Scientist: The surface this binder covers is a helix and nearby loops on TnpV, a protein from Bacillota.

The target sequence is MNLTYEKCGDYLIPNLIPDPDPEPEGELRKFGLMRKSYLENNRRGIYSGLLLSGKLKEHLLMIQEQAEEKFDLLVEQMTKREGVTEQLKVRDQMLWVRRMNNIRARSEEIVREEIIYNL

The starting binder, a 93-residue minibinder, is SEEEVREKYFKKFKKVLKKYVNITDEKKVDLLLEHLLKLVADPDFTEEDIIEMLTNLIKYMGVKDPKKGDKLFKEFLKLMLEYRKEIDKIRKQ

Co-folded model of the target and the binder:
């Protein structure tokens, strides 16, 4: 399945598209794959348009970078605001882990709503 | 037959595309149009999906004149909905 879509999507019409479309460098990670799945399953028109124009991977990498930046910022802000410190980690490692997991889950939810599910 | 309707609309799409875009790689255009027609004939690919696909595809096609881009969008959409309607009729027989 994926090989078929890449072959179809990788054949750009260079004279119809102002940018040459070299293969963008980089790997898709968690948020990039979330965006891909969202578009593929819920926004098939956008997915197909990006695929047929050869801009799909470039778009996914861009969204991934934005999502990762926002996620890291949110985690940093929530960690400071909620007192999840190195001192807490030394004092009670299990509590520190639970709070970090909660912060990551909440940060991910915000990134999904504001970036992954956003146009 | 669906094949006859598909060939009819393939020619119509290509004619419209040639009005607005200089085609230098005929084989790649043929593959693009074949894929577009398959998507449009898919009953799970909604009219909203068609509109979103066209909007994104034309955005990246590099049509130099924005007014020509709007005309290409309108002509393609009209043909796609007509094609879909004809395919739906055949499948309901």
């Amino acid at each position: 399945m994926n090989l078929t879509y890449e072959k179809c999507g990788d054949y750009l019409i260079p004279n119809l598209i102002p940018d040459p479309d070299p293969e963008p460098e980089g790997e898709l990670r968690k948020f990039g794959l979330m965006r891909k799945s969202y578009l593929e399953n819920n926004r098939r028109g956008i997915y197909s348009g990006l695929l047929l124009s050869g801009k799909l991977k470039e778009h996914l990498l861009m969204i991934q970078e934005q999502a990762e930046e926002k996620f890291d910022l949110l985690v940093e802000q929530m960690t400071k605001r909620e007192g999840v410190t190195e001192q807490l980690k030394v004092r009670d490692q299990m509590l520190w882990v639970r709070r970090m997991n909660n912060i990551r889950a909440r940060s991910e939810e915000i990134v999904r709503e504001e970036i992954i599910y956003n146009l | 037959s669906e094949e006859e309707v598909r060939e009819k609309y393939f020619k119509k799409f290509k004619k419209v595309l040639k009005k607005y875009v200089n085609i230098t790689d005929e084989k790649k255009v043929d593959l693009l149009l074949e894929h577009l027609l398959k998507l449009v004939a898919d009953p799970d690919f909604t009219e909203e999906d068609i509109i979103e696909m066209l909007t994104n595809l034309i955005k990246y096609m590099g049509v130099k004149d924005p007014k020509k881009g709007d005309k290409l969008f309108k002509e393609f959409l009209k043909l796609m909905l007509e094609y879909r309607k004809e395919i739906d009729k055949i499948r309901k027989q």

How does it sit?

Colleague: Its second and third helices, and the loop between them, lie against the target from Arg43 to Lys55, with further contacts at target Asn15 and Leu16. Every structure and binding outcome here is a computed prediction, not a measurement. The best design so far is the template for each variant, and all substitutions are in the binder.

Scientist: Take Asn22Val + Phe45Leu + Glu52Met + Met61Trp. Loop residue Phe45 rests on target Arg44, Gly45 and Ser48, and Glu52 salt-bridges target Arg43. Met61 touches target Leu16, which Asn22 grazes.

Colleague: This variant is predicted to bind far more weakly, with no reliable pose. Losing both an aromatic ring and a charge pair may be responsible, but the four changes can't be separated.

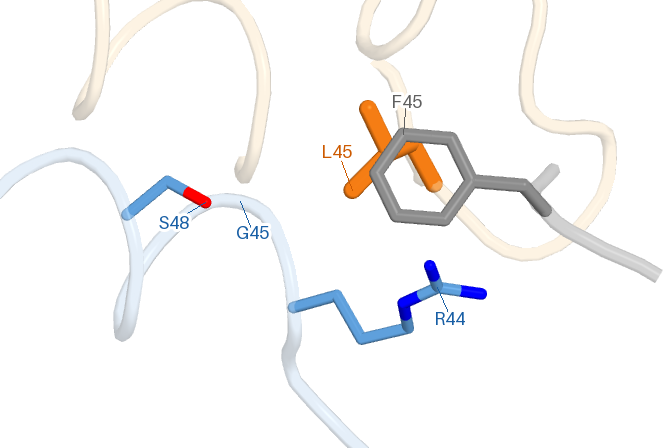
Phe45Leu is shown by target Arg44, Gly45 and Ser48, with the old side chain gray, the new one orange and the target blue. These views use one predicted model apiece and draw its polar contacts as dashes; only those that persist from model to model count as bonds in the text.

Scientist: What about Tyr60Ala + Lys78Ala? Tyr60, on helix 3, lies against target Leu50, Ser53 and Lys55; Lys78 has no lasting contact.

Colleague: The pair is predicted to be harmless, though no improvement. Ala60 only brushes target Ser53, so the tyrosine's packing seems dispensable here.

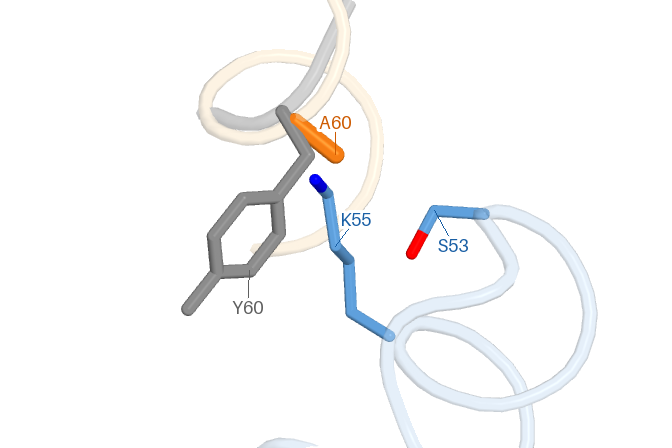
Tyr60Ala is shown near target Ser53 and Lys55.

Scientist: And Val21Phe + Val29Asn + Phe45Asn + Glu52Tyr? Val21 touches target Leu16, Val29 just reaches it, and the other two meet target Arg44 and Arg43.

Colleague: It is much less likely to bind, by the model, and finds no dependable placement. Again the ring at 45 and the acid at 52 disappear together, so either could matter.

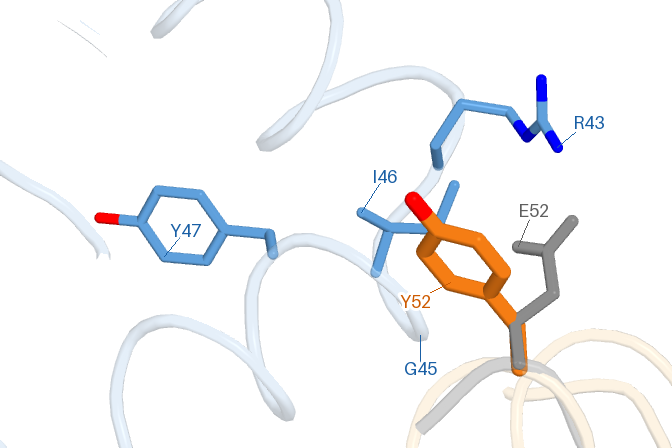
Glu52Tyr is overlaid on the template's pose by target Arg43, Gly45, Ile46 and Tyr47.

Scientist: Consider Lys28Arg + Asp42Thr + Asp49Met + Glu52Ala. Lys28 has no steady partner, Asp42 and Glu52 pair with target Arg44 and Arg43, and Asp49 grazes target Arg44 and Gly45.

Colleague: That is expected to reduce affinity sharply, leaving the pose uncertain. Removing three acids beside two target arginines probably destroys the charge match.

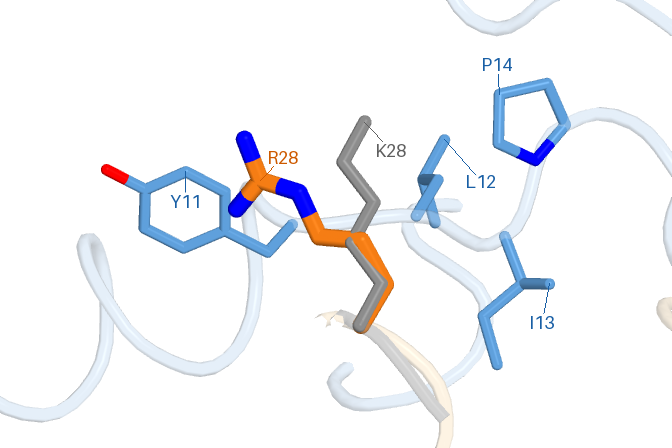
Lys28Arg is overlaid on the template's pose near target Tyr11, Leu12, Ile13 and Pro14.

Scientist: Asp42Gln + Phe45Leu changes two loop residues that both contact target Arg44.

Colleague: It is expected to hurt badly, and no convincing complex forms. Glutamine lacks the charge and leucine the flat face that suit arginine, so this loop may be an anchor.

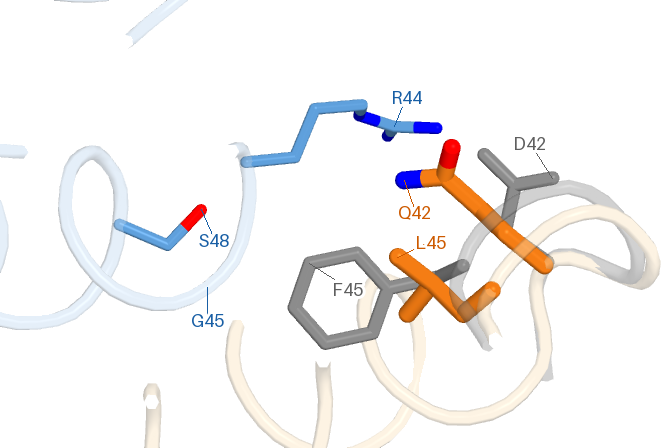
Asp42Gln + Phe45Leu is overlaid on the template's pose by target Arg44, Gly45 and Ser48.

Scientist: How about Thr24Lys + Val29Ala? Loop residue Thr24 hydrogen-bonds to target Asn15, and Val29 skims target Leu16.

Colleague: Predicted affinity is about unchanged. The binder shifts, both positions lose contact, and its Val21 leaves target Leu16. Those contacts apparently contribute little.

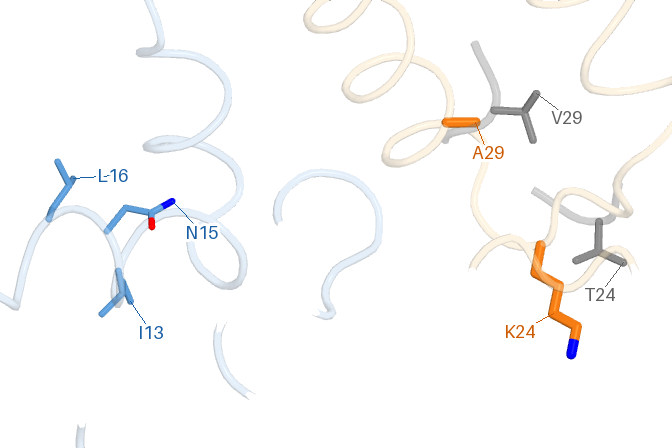
Thr24Lys + Val29Ala is shown near target Ile13, Asn15 and Leu16.

Scientist: Then Leu31Ala + Lys38Arg + Glu52Asp + Leu57Ile? The first two, on helix 2, have no steady contacts. Glu52 pairs with target Arg43, and Leu57 touches target Leu52 and Ser53.

Colleague: This is predicted to bind more tightly and becomes the template. Asp52 keeps the salt bridge, Ile57 keeps target Leu52, and binder Asp49 gains a hydrogen bond to the backbone of target Gly45. The shorter acid may let helix 3 seat better, though no substitution is isolated.

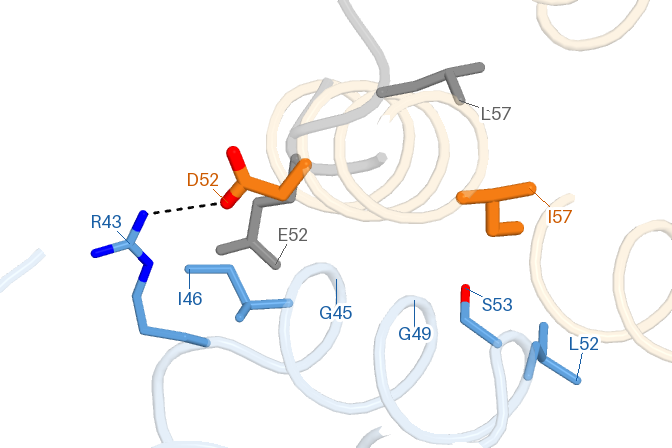
Glu52Asp + Leu57Ile is shown with target Arg43, Gly45, Ile46, Gly49, Leu52 and Ser53.

Scientist: Now Tyr20Val + Asn22Tyr + Asp49Gln + Tyr60Val. Tyr20 grazes target Tyr11 and Ile13, Asn22 hydrogen-bonds to target Glu6, Asp49 holds target Gly45, and Tyr60 covers target Leu50, Ser53 and Lys55.

Colleague: The set is predicted to be very harmful, with no trustworthy pose. Since position 60 tolerated alanine earlier, the lost hydrogen bonds are likelier suspects.

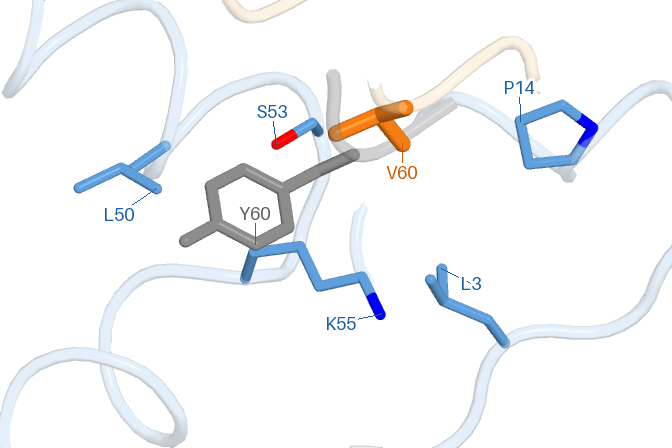
Tyr60Val is shown with target Leu3, Pro14, Leu50, Ser53 and Lys55.

Scientist: What of Phe45Leu + Asp49Gln, where both original residues touch target Gly45?

Colleague: By the model, it is far less likely to bind, and docking is uncertain. Glycine leaves the target's backbone exposed, which plausibly suits a flat ring and a short hydrogen-bond acceptor better than these replacements.

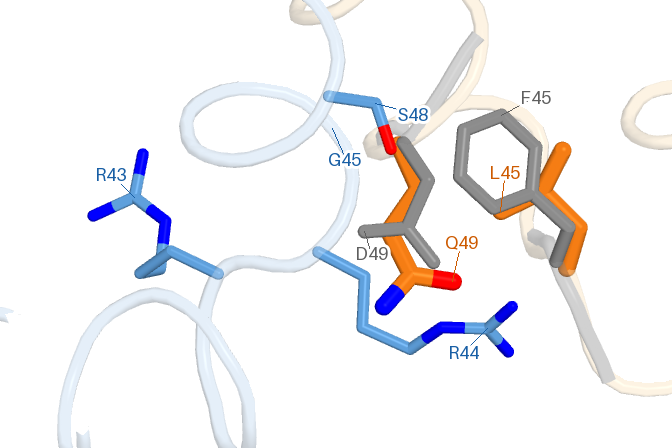
Phe45Leu + Asp49Gln is overlaid on the template's pose by target Arg43, Arg44, Gly45 and Ser48.

Scientist: And Leu17Asp + Leu39Arg + Phe45Arg + Lys64Arg? Leu17 touches target Leu16, Leu39 and Phe45 lie by target Arg44, and Lys64 has no regular partner.

Colleague: Expected affinity drops steeply, with no settled pose. The arginines at 39 and 45 may repel target Arg44, and aspartate is a poor partner for leucine.

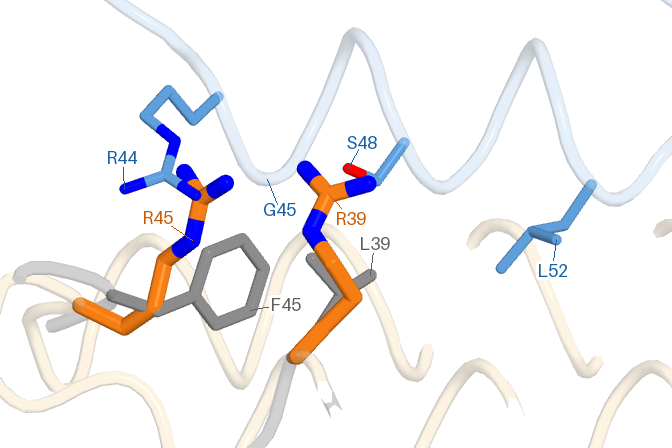
Leu39Arg + Phe45Arg is overlaid on the template's pose by target Arg44, Gly45, Ser48 and Leu52.

Scientist: Thr24Leu + Asp49Glu alters residues touching target Asn15 and the Gly45 backbone, respectively.

Colleague: It is predicted to bind more weakly. Leu24 still touches target Asn15, but Glu49 trades the backbone bond for a salt bridge to target Arg44. Binder Asp42 loses its own bridge there, and binder Leu36 leaves target Leu52. The longer acid seems to compete with an existing pairing.

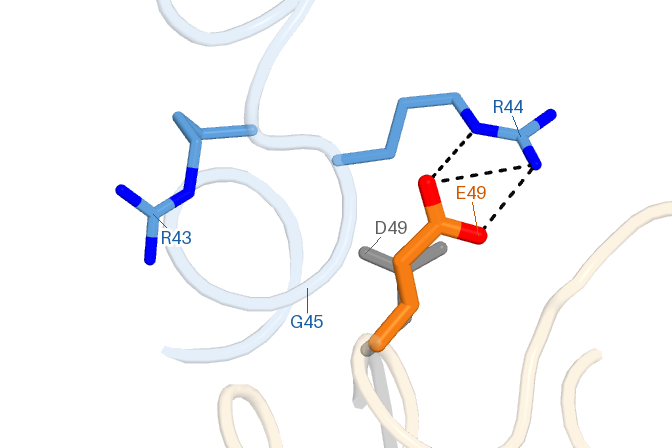
Asp49Glu is shown with target Arg43, Arg44 and Gly45.

Scientist: What happens with His35Asn + Asn56Ile? His35, on helix 2, touches target Leu52; Asn56, on helix 3, touches target Gly49.

Colleague: That is expected to enhance affinity, and it becomes the template. Ile56 spans target Ile46, Gly49 and Leu50, while Asn35 reaches target Leu16 as well as Leu52. Covering that hydrophobic patch probably outweighs the contacts lost by binder Leu36 and the Met53 backbone, though either substitution could contribute.

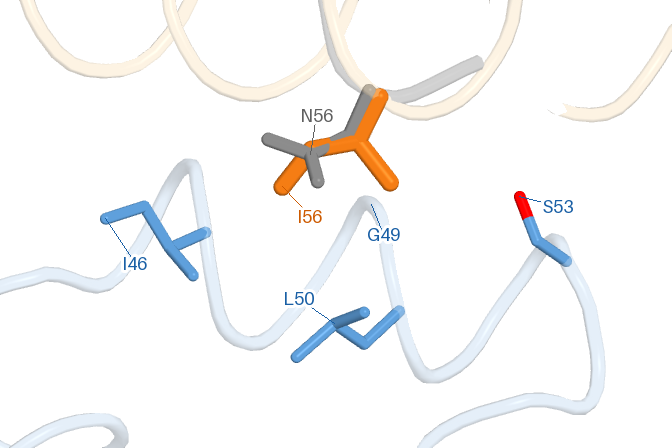
Asn56Ile is shown with target Ile46, Gly49, Leu50 and Ser53.

Scientist: Take Arg38Lys + Phe45Glu + Glu48Tyr + Met53Ala. Arg38 has no steady contact, Glu48 grazes target Arg43, and Phe45 and Met53 both cover target Gly45 and Ser48.

Colleague: This is expected to hurt greatly. Glu45 salt-bridges target Arg44 and Ala53 makes a backbone hydrogen bond with target Gly45, but both lose target Ser48, and Tyr48 holds nothing. Polar contacts apparently can't replace the bulky packing.

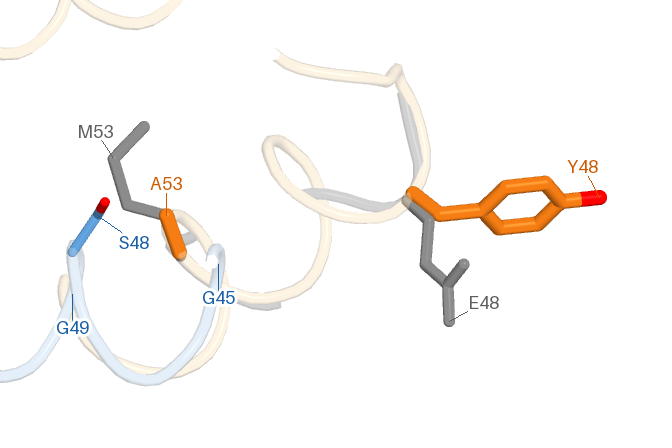
Glu48Tyr + Met53Ala is shown near target Gly45, Ser48 and Gly49.

Scientist: And Arg38Ile + Ile56Phe, changing a noncontacting residue and the one over target Ile46, Gly49 and Leu50?

Colleague: It is less likely to bind, by the model. Phe56 touches the same three residues, but the pose moves. The contacts don't explain the loss; perhaps the ring is too bulky.

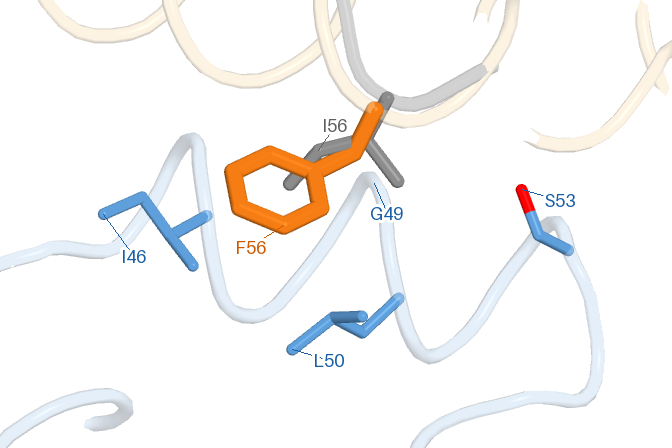
Ile56Phe is shown with target Ile46, Gly49, Leu50 and Ser53.

Scientist: How does Lys28Ile + Phe45Gln fare? In this template, Lys28 touches target Pro18 and salt-bridges target Asp19, while Phe45 covers target Arg44, Gly45 and Ser48.

Colleague: It is predicted to be harmful. Ile28 touches target Met1 instead, Gln45 hardly reaches the target, and binder Asp49 loses target Gly45. The ring may help position that neighboring aspartate.

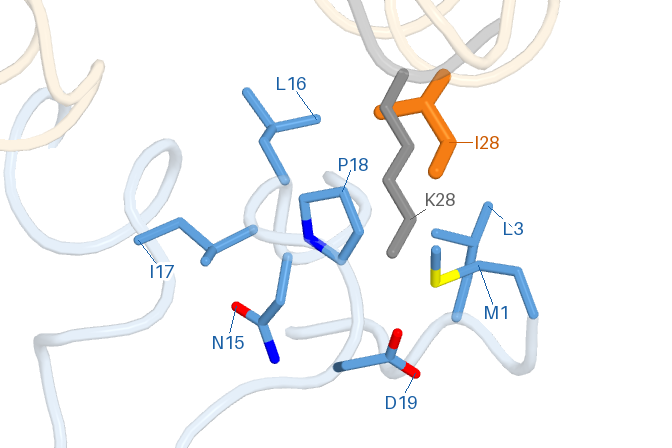
Lys28Ile is shown with target Met1, Leu3 and Asn15 through Asp19.

Scientist: Lys28Leu + Ile56Asn replaces the partner of target Asp19 and the residue over target Ile46, Gly49 and Leu50.

Colleague: The prediction is weaker binding. Leu28 meets target Leu16 and Ile17 without a salt bridge, and Asn56 retains only target Gly49, although binder Tyr60 picks up target Leu50. That fits a preference for hydrophobic coverage at 56, but the lost charge could also count.

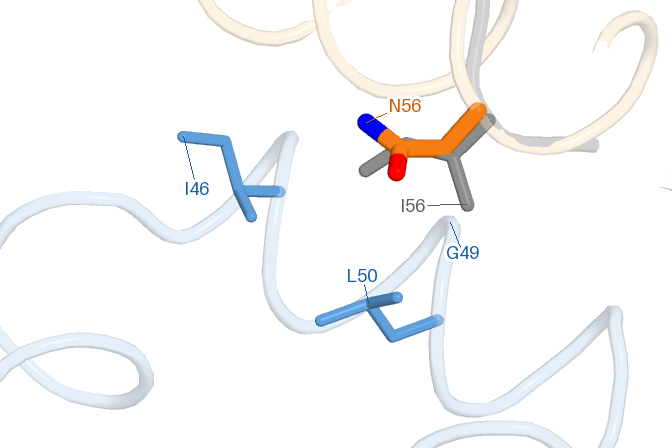
Ile56Asn is shown with target Ile46, Gly49 and Leu50.

Scientist: What about Lys28Arg + Arg38Ala + Asp44Ser + Ile56Leu? Lys28 and Ile56 have those same partners, Arg38 has none, and loop residue Asp44 skims target Arg44.

Colleague: It is about as likely to bind, by the model, so the template stays. The pose shifts, Arg28 hydrogen-bonds to the backbone of target Asn15 and Leu16, and Ser44 bonds to target Arg44. Leu56 preserves all three contacts, suggesting a similar aliphatic side chain can serve.

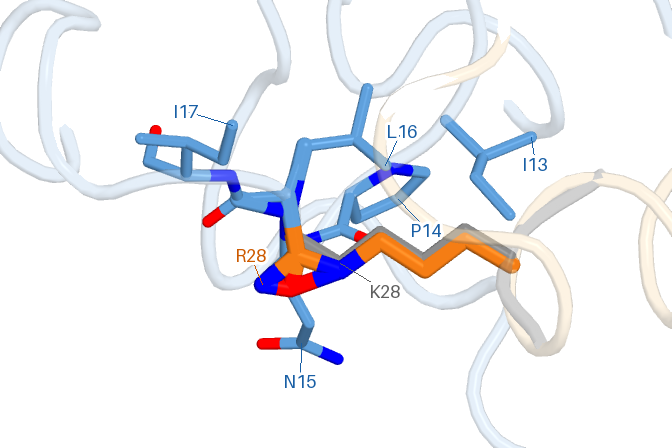
Lys28Arg is shown with target Ile13 through Ile17.

Scientist: Which design comes out best?

Colleague: The one carrying Leu31Ala + His35Asn + Lys38Arg + Glu52Asp + Asn56Ile + Leu57Ile. It is predicted to bind far more tightly than the start, with a confidently modelled interface.

Its sequence is SEEEVREKYFKKFKKVLKKYVNITDEKKVDALLENLLRLVADPDFTEEDIIDMLTIIIKYMGVKDPKKGDKLFKEFLKLMLEYRKEIDKIRKQ

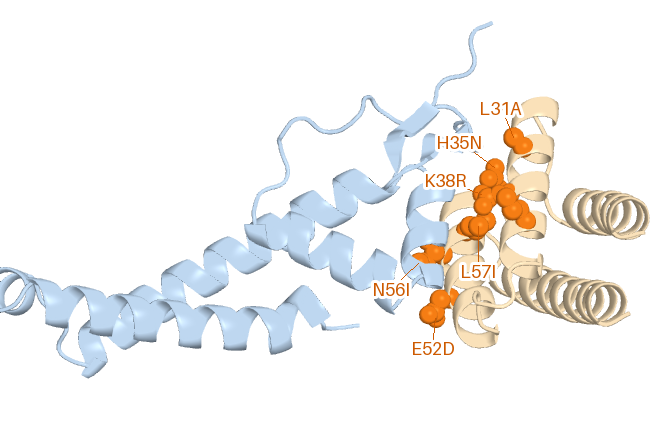
The final complex shows the target in pale blue, the binder in pale orange and the changed side chains as orange spheres.

Scientist: So what does this target want from a binder?

Colleague: The predictions favor acids at binder positions 42 and 52, facing target Arg44 and Arg43, and a short aspartate at 49 for the Gly45 backbone. They favor Phe45 and Met53 over target Gly45 and Ser48, isoleucine or leucine at 56 over target Ile46, Gly49 and Leu50, and aliphatic residues at 32 and 57 against target Leu52. Lysine or arginine at 28 suits the loop around target Leu16, while binder positions 24 and 60 look more forgiving.

They disfavor replacing Phe45, removing those acids, lengthening Asp49, placing positive charge by target Arg44, and using phenylalanine or asparagine at 56. Every variant combines substitutions, so these preferences remain inferences.